# Reshaping a minibinder against 3-dehydroquinate dehydratase

The target was a 3-dehydroquinate dehydratase from Alphaproteobacteria: MHKIWVINGPNLNLLGQRNLDHYEGQTFDELTQLLHTKAKEMDLIVECRQSNHEGDLVDWIQAAKSQVEGIIINAGGLTHTSVSIHDALEILECPKIEVHISNIYAREEFRRKSLVSPVVNGMIAGFGQKGYILALEHIKTLIKANN

The starting binder was a 94-residue miniprotein: DDEEEEEEEIDEEIYDVVDRVAVLLYKLGYKFGIIITRDEDGNLVVSFEIEGMPDLKPEGIVVDVDEDENQLTFKNLEKLKKLLEFLEEEEENN

Modelled complex:
């Protein structure tokens, strides 16, 4: 079984708690349980991590080199501002998929630029929480191509 | 290397066109999702999954891969630009 980290940035721990107009209805804990269940069906082992702190994400990306075969990342608002996350991702050579719950291209202008997308293998946006399941499917394919 | 710089410029233009397409889809009221991947040659592959998009073939818009009526997949920048032009005209007529 291949091991993957799902790394979530600022405010993702509030998923399903704020406003239903922007979300698919699941809480962050419910999303985490769904990911564990779906990953097991795909012969993947996932560990979900979330932090509001840029440094934690950078540390996890650095640690991924020796611990997992791929990462799925939703950096939250840090997607648009963090050169540090961009640089850490650029160094990391395993498969990497960027995910956004909402369509970042359909929101404010400052949200349309991703510093993450140039340094990952693929990007998925605008499918709500289902985007994470799509990311599991794609990253499994990329990991198998590397083997 | 000149070849690597040219490829990066094409990628940047694809992302720019995707951004402009997405803004127009939003303004026109479509619900949509985007998937961007790379093929075996390293070229960007852009897929839009769009609810309620009309058949674009009569408008002369040809996709690179058509596996689903609601999914438009582009490997070619010029075909992606034709989608952009269509959407720009639709916004002006609204």

The site had two neighboring parts. The binder's first helix lay across target residues Tyr105, Ala106, Arg112 and Ser117, in a region of short helices and loops. Beside it, the binder's first strand formed backbone hydrogen bonds with Met123 and Ala125 of a target strand, while its side chains reached target Asn103, Ile124, Phe127 and His138.

Everything said here about binding was inferred from computed structures, and nothing was measured. Each variant was built on the best design so far, called the reference, and compared with it.

## 1. Tyr15Ile

Binder Tyr15, in the first helix, rested against target Ser117. In the presence of Tyr15Ile, predicted binding was diminished, and the starting design remained the reference.

The variant could not be placed on the target with confidence, so there were no reliable contacts to inspect. Isoleucine is short, branched and nonpolar, and may have lacked the reach or the polar tip to suit this loop.

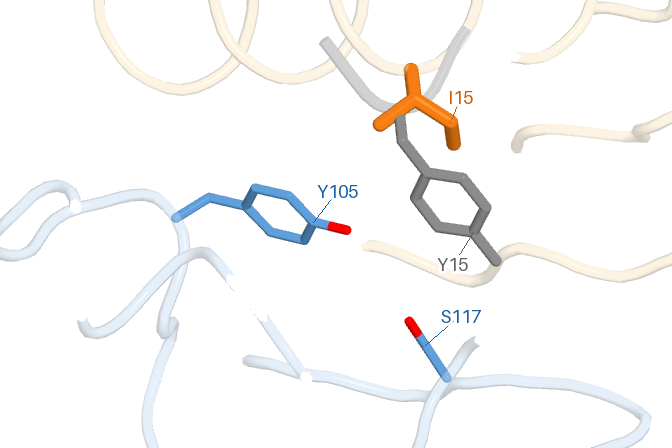
Binder Tyr15Ile near target Tyr105 and Ser117, with the old side chain in gray, the new one in orange and target residues in blue. Dashes in these pictures mark polar contacts in a single prediction; a bond that most other predictions lack is treated as absent in the text.

## 2. Ile34Phe, Ile35Met and Glu49Gly

In the binder's first strand, Ile34 touched target Tyr105 and made a backbone hydrogen bond with Ala125, while Ile35 lay against target Ile124 and Phe127. Binder Glu49, in the second strand, also met Phe127. The three were changed to phenylalanine, methionine and glycine, respectively. The computed outcome was a decline in binding, and the variant was dropped.

Phe34 kept the hydrogen bond and spread across target Asn103, Tyr105, Met123 and Ala125. Met35 kept the same partners, but Gly49 only grazed Phe127, and binder Ile36 lost its packing against target Met123. Exchanging strand-favoring isoleucines or uncovering Phe127 could have been costly, though the effects could not be separated.

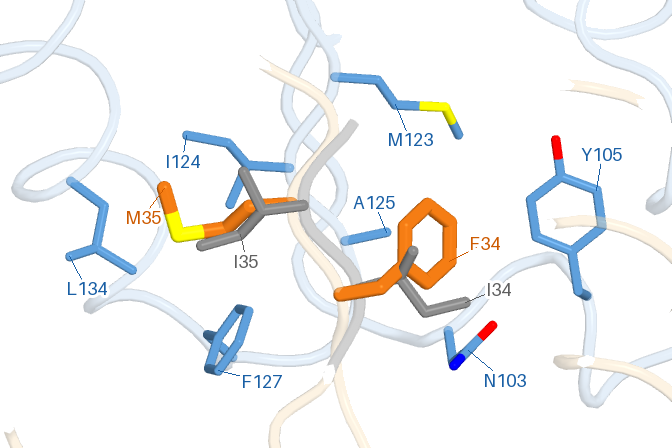
Binder Ile34Phe and Ile35Met, with target residues including Tyr105, Met123, Ile124, Ala125 and Phe127.

## 3. Asp19Ala

Binder Asp19, in the first helix, sat against target Tyr105 and Arg112 and formed a salt bridge with the arginine. With Asp19Ala, modelled affinity climbed, and this variant became the reference.

Ala19 retained only the contact with Tyr105, so the salt bridge was dispensable. A carboxylate pressed against an aromatic ring gives up some of its water, and an exposed ion pair may not repay that cost. Alanine probably offered the ring a better surface, and it also favors a helix.

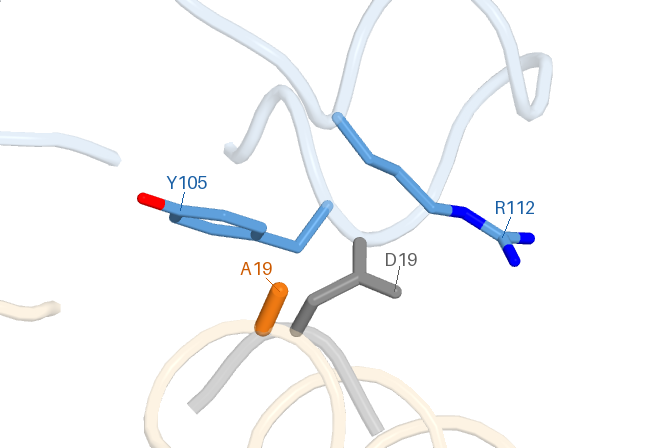
Binder Asp19Ala beside target Tyr105 and Arg112.

## 4. Tyr15Arg, Val23Ala and Phe32Val

In the binder's helix, Tyr15 touched target Ser117 and Val23 touched target Arg112, while Phe32 in the first strand met target Asn103. With Tyr15Arg, Val23Ala and Phe32Val together, predicted binding was enhanced, and all three were carried into the new reference.

Arg15 extended along target Ser117 and Pro118. Ala23 only brushed target Tyr105, Val32 made glancing contact with target Asn103, Ala125 and Gly126, and binder Thr37 came away from target His138. The longer reach at 15 may have helped, as may the reduced bulk at 23 and 32, but no single replacement could be credited.

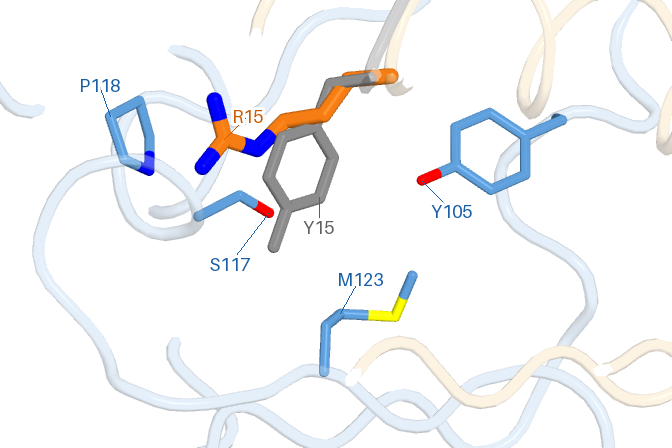
Binder Tyr15Arg with target Tyr105, Ser117, Pro118 and Met123.

## 5. Tyr26Leu

Farther along the helix, binder Tyr26 leaned on target Ala106. It was changed to leucine. The predicted outcome was weaker binding, and the reference kept its tyrosine.

Leu26 actually touched more of the target, reaching Asn103 and Tyr105 as well as Ala106, and binder Val32 gained a backbone hydrogen bond to Asn103. These contacts did not explain the decline, although a wholly nonpolar side chain may have been a poor match for this partly polar patch.

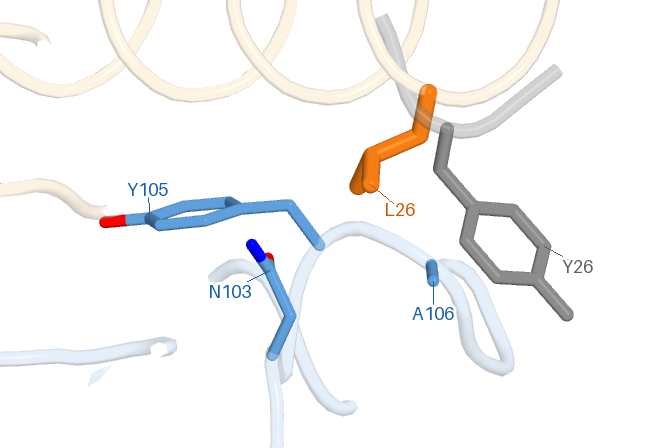
Binder Tyr26Leu beside target Asn103, Tyr105 and Ala106.

## 6. Tyr26Asp

The same binder tyrosine, resting on target Ala106, was next replaced by aspartate. Here the computed affinity rose, and Tyr26Asp joined the reference.

Asp26 still touched Ala106 and gained no new partner. Taken with the leucine result, this suggested that the position favored a small polar group over a large hydrophobic surface. General attraction to the target's nearby basic residues was possible, but Asp26 formed no salt bridge with them.

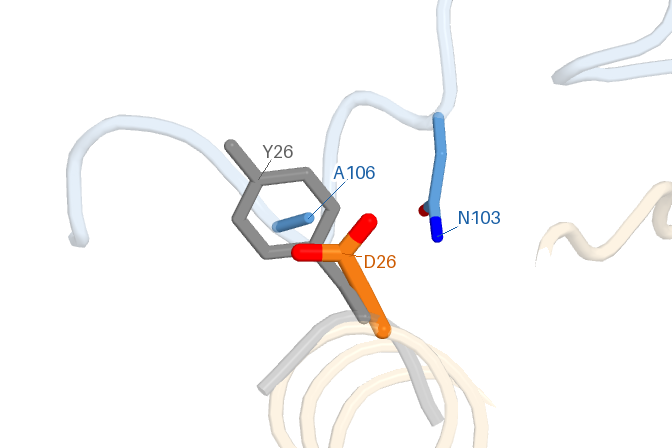
Binder Tyr26Asp beside target Asn103 and Ala106.

## 7. Asp26Ala, Ile36Val and Arg38Ala

Binder Asp26 touched target Ala106. In the first strand, binder Ile36 lay against target Met123 and shared a backbone hydrogen bond with it, while binder Arg38 just grazed target Asn121. In the presence of Asp26Ala, Ile36Val and Arg38Ala, modelled binding was diminished, and none was kept.

Ala26 and Val36 preserved their predecessors' contacts, and Ala38 lay at the fringe of target Thr141 and Leu142. Binder Ile34 exchanged target Tyr105 for Asn103, and binder Ile35 picked up target His138, suggesting a shift of the strand. That shift or the loss of polarity at 26 might have mattered, but the cause could not be assigned.

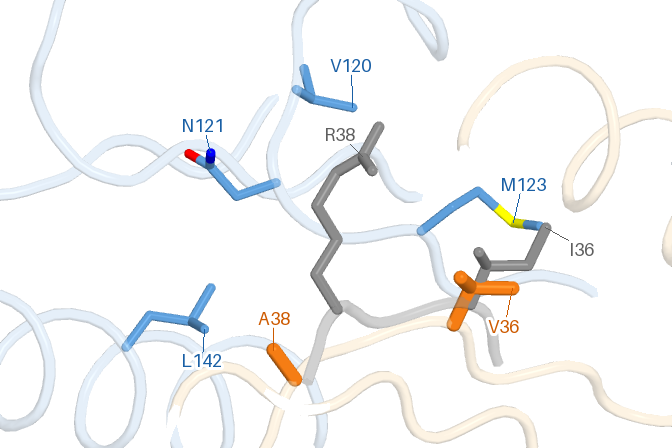
Binder Ile36Val and Arg38Ala with target Val120, Asn121, Met123 and Leu142.

## 8. Glu59Ser

Binder Glu59 sat in a loop and had no lasting contact with the target. It was changed to serine. Predicted binding was essentially unchanged, and the reference stood.

Ser59 was likewise clear of the target, so removing this negative charge probably altered little that the interface could sense.

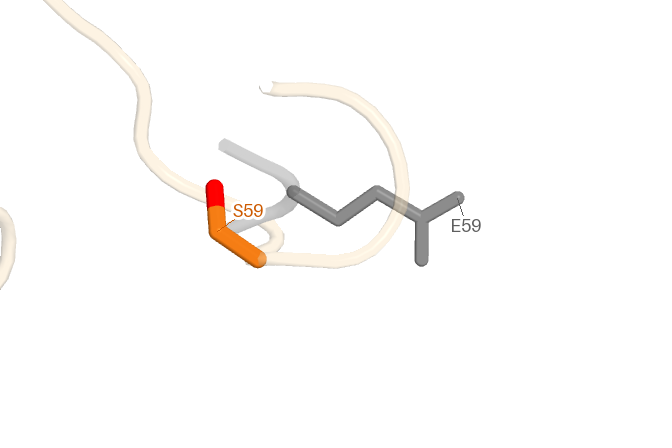
Binder Glu59Ser, with no target residue close enough to be drawn.

## 9. Asp41Asn, Gly52Asn and Asp55Glu

Binder Asp41, Gly52 and Asp55 were all loop residues without a stable partner on the target. When Asp41Asn, Gly52Asn and Asp55Glu were made together, modelled affinity was preserved, and the reference was left as it was.

None of the new side chains engaged the target. All were polar and presumably at ease in solvent-facing loops.

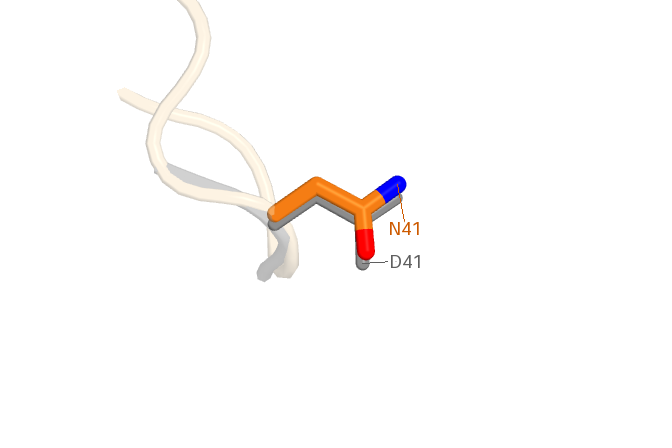
Binder Asp41Asn, with no target residue near enough to show.

## 10. Ser47Thr

Binder Ser47 belonged to the second strand and made no consistent contact with the target. With Ser47Thr, computed binding appeared unaffected, and the replacement was not adopted.

Threonine generally suits a strand, but Thr47 did not engage the target either, so its extra methyl group apparently had nothing to add to the interface.

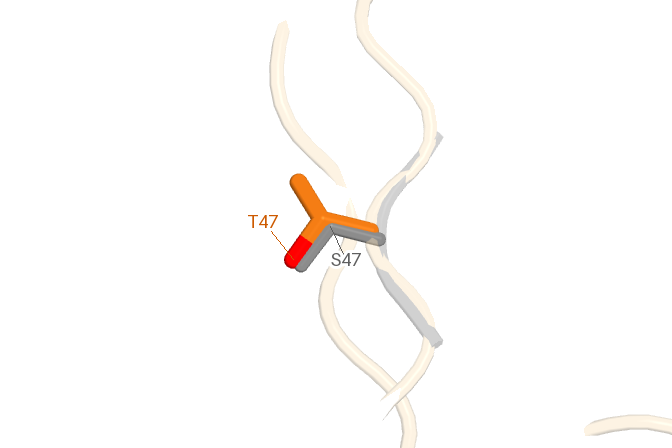
Binder Ser47Thr, with no target residue within drawing range.

## 11. Ala22Gly

In the reference, binder Ala22 in the first helix touched target Tyr105 and made a hydrogen bond to target Asn103 through its backbone. It was changed to glycine. The predicted outcome was no appreciable change, and alanine stayed.

Gly22 kept the hydrogen bond, which needs no side chain, but lost the contact with Tyr105. Binder Ile34 also lost its packing against target Met123 and Ala125. Those contacts could apparently be given up at little cost in this variant.

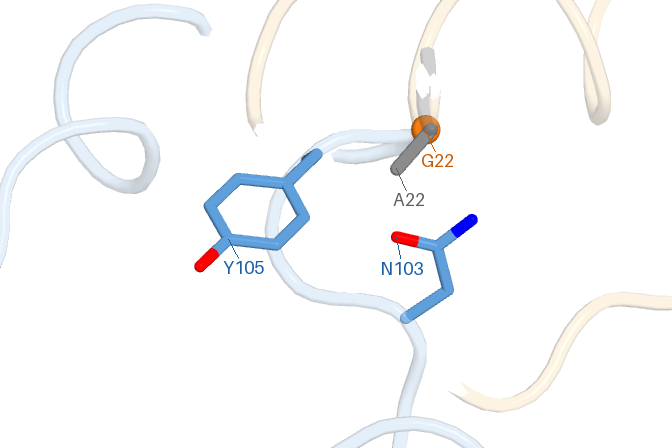
Binder Ala22Gly beside target Asn103 and Tyr105.

## 12. Ala19Trp

Binder Ala19 presented its methyl group to target Tyr105. When Ala19Trp was made, predicted affinity slipped, and the reference kept alanine.

Trp19 reached both Tyr105 and Arg112 of the target, while binder Ile34 lost contact with target Met123. Both aspartate and tryptophan had now touched Arg112 from this position, and both had fared worse than alanine. The simplest reading was that a small, uncharged side chain let the helix settle best against Tyr105.

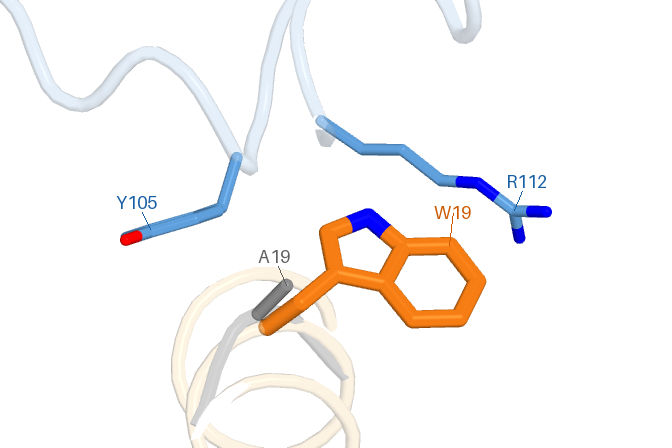
Binder Ala19Trp beside target Tyr105 and Arg112.

## 13. Val62Asp

Binder Val62 lay in a loop with no persistent target contact. In the presence of Val62Asp, modelled binding was about the same, and the reference did not change.

Asp62 also stayed out of the interface, which probably explained why even a switch from hydrophobic to charged went unnoticed.

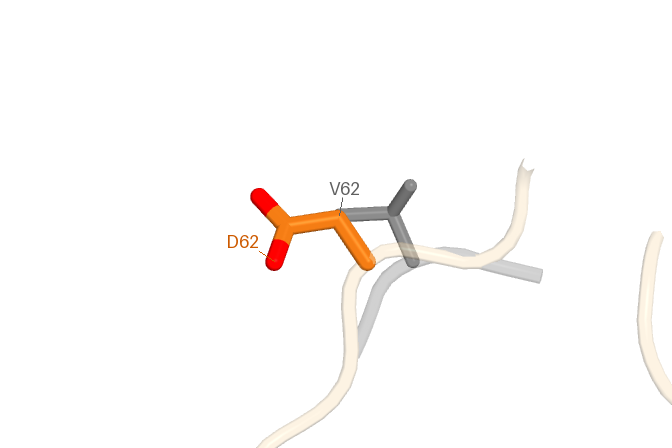
Binder Val62Asp, with no target residue close enough to appear.

## 14. Val32Tyr

Binder Val32, in the first strand, only skimmed target Asn103, Ala125 and Gly126. It was changed to tyrosine. The computed outcome was a large decline in binding, and the variant was rejected.

Tyr32 pressed against Asn103, and binder Ala22 lost its hydrogen bond to that residue. Binder Ile34 came off target Met123 and Ala125, while binder Val18 gained contact with target Tyr105. The ring probably acted as a wedge that displaced both helix and strand. This was consistent with the earlier predicted gain when Phe32 gave way to valine, although that replacement had not been tested alone.

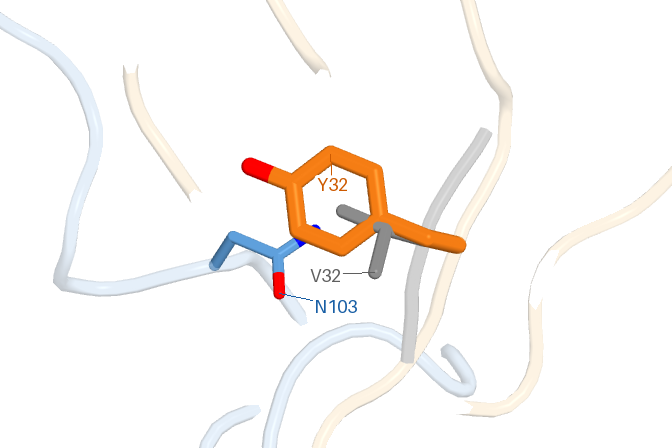
Binder Val32Tyr beside target Asn103.

## 15. Arg15Met

Binder Arg15 stretched from the helix along target Ser117 and Pro118. With Arg15Met, predicted affinity fell, and arginine was retained.

Met15 left that loop and only brushed target Tyr105, and binder Ile34 lost its contact with target Met123. Tyrosine and arginine had both reached Ser117, whereas isoleucine and methionine each did worse than the residue they replaced. The position therefore seemed to need a polar tip as well as length.

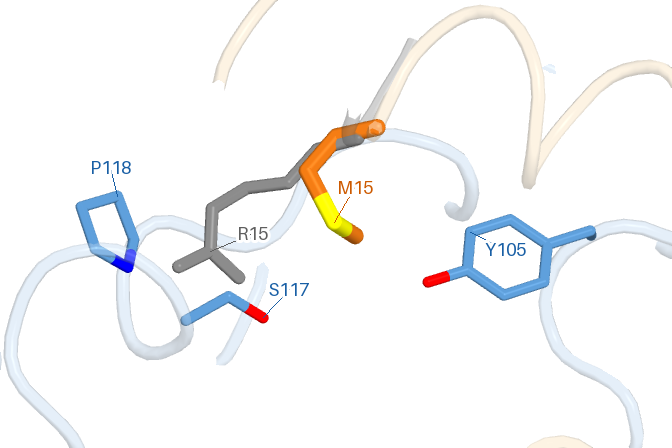
Binder Arg15Met with target Tyr105, Ser117 and Pro118.

## The resulting design

The best design overall was variant 6: DDEEEEEEEIDEEIRDVVARVAALLDKLGYKVGIIITRDEDGNLVVSFEIEGMPDLKPEGIVVDVDEDENQLTFKNLEKLKKLLEFLEEEEENN

It carried Tyr15Arg, Asp19Ala, Val23Ala, Tyr26Asp and Phe32Val, and was predicted to bind far better than the start, with a confidently modelled interface. In that model, binder Ala19, Ala22, Ala23 and Ile34 gathered around target Tyr105, and binder Glu12 formed a salt bridge with target Lys113.

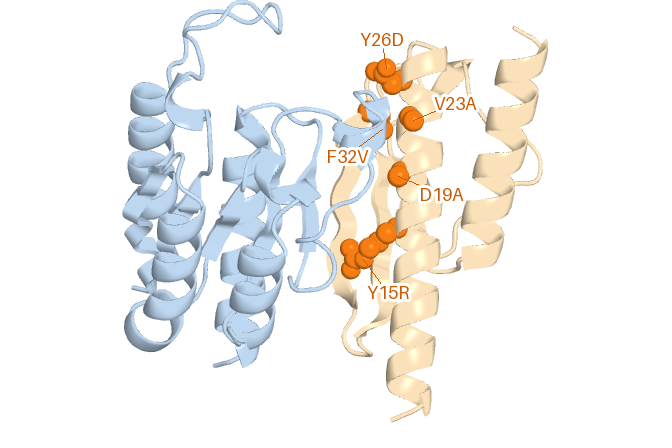
The whole final complex, with the target in pale blue, the binder in pale orange and the side chains that differ from the start as orange spheres.

## What this target wants from a binder

The predictions favored a helix with a low, smooth face against target Tyr105. Alanine suited binder position 19 and was also present at 22 and 23, with glycine tolerated at 22. Polar residues were preferred on either side: a long, polar-tipped arginine at 15 to reach target Ser117 and Pro118, and a short aspartate at 26 beside target Ala106.

The binder's strand carried the rest of the interface, with Ile34 and Ile36 hydrogen-bonded to the backbone of target Ala125 and Met123, Ile35 against target Ile124 and Phe127, and neighboring Glu49 also covering Phe127. These were changed only in groups, so their individual requirements remained uncertain. Binder position 32 was best kept compact, as valine.

The models argued most strongly against tyrosine at binder position 32, and also against tryptophan or aspartate at 19, leucine at 26, and nonpolar side chains at 15. Replacements away from the interface made little difference. Neither extra contacts nor a salt bridge guaranteed better predicted binding, and the favored side chains were those whose size and polarity appeared to let helix and strand sit on the target together.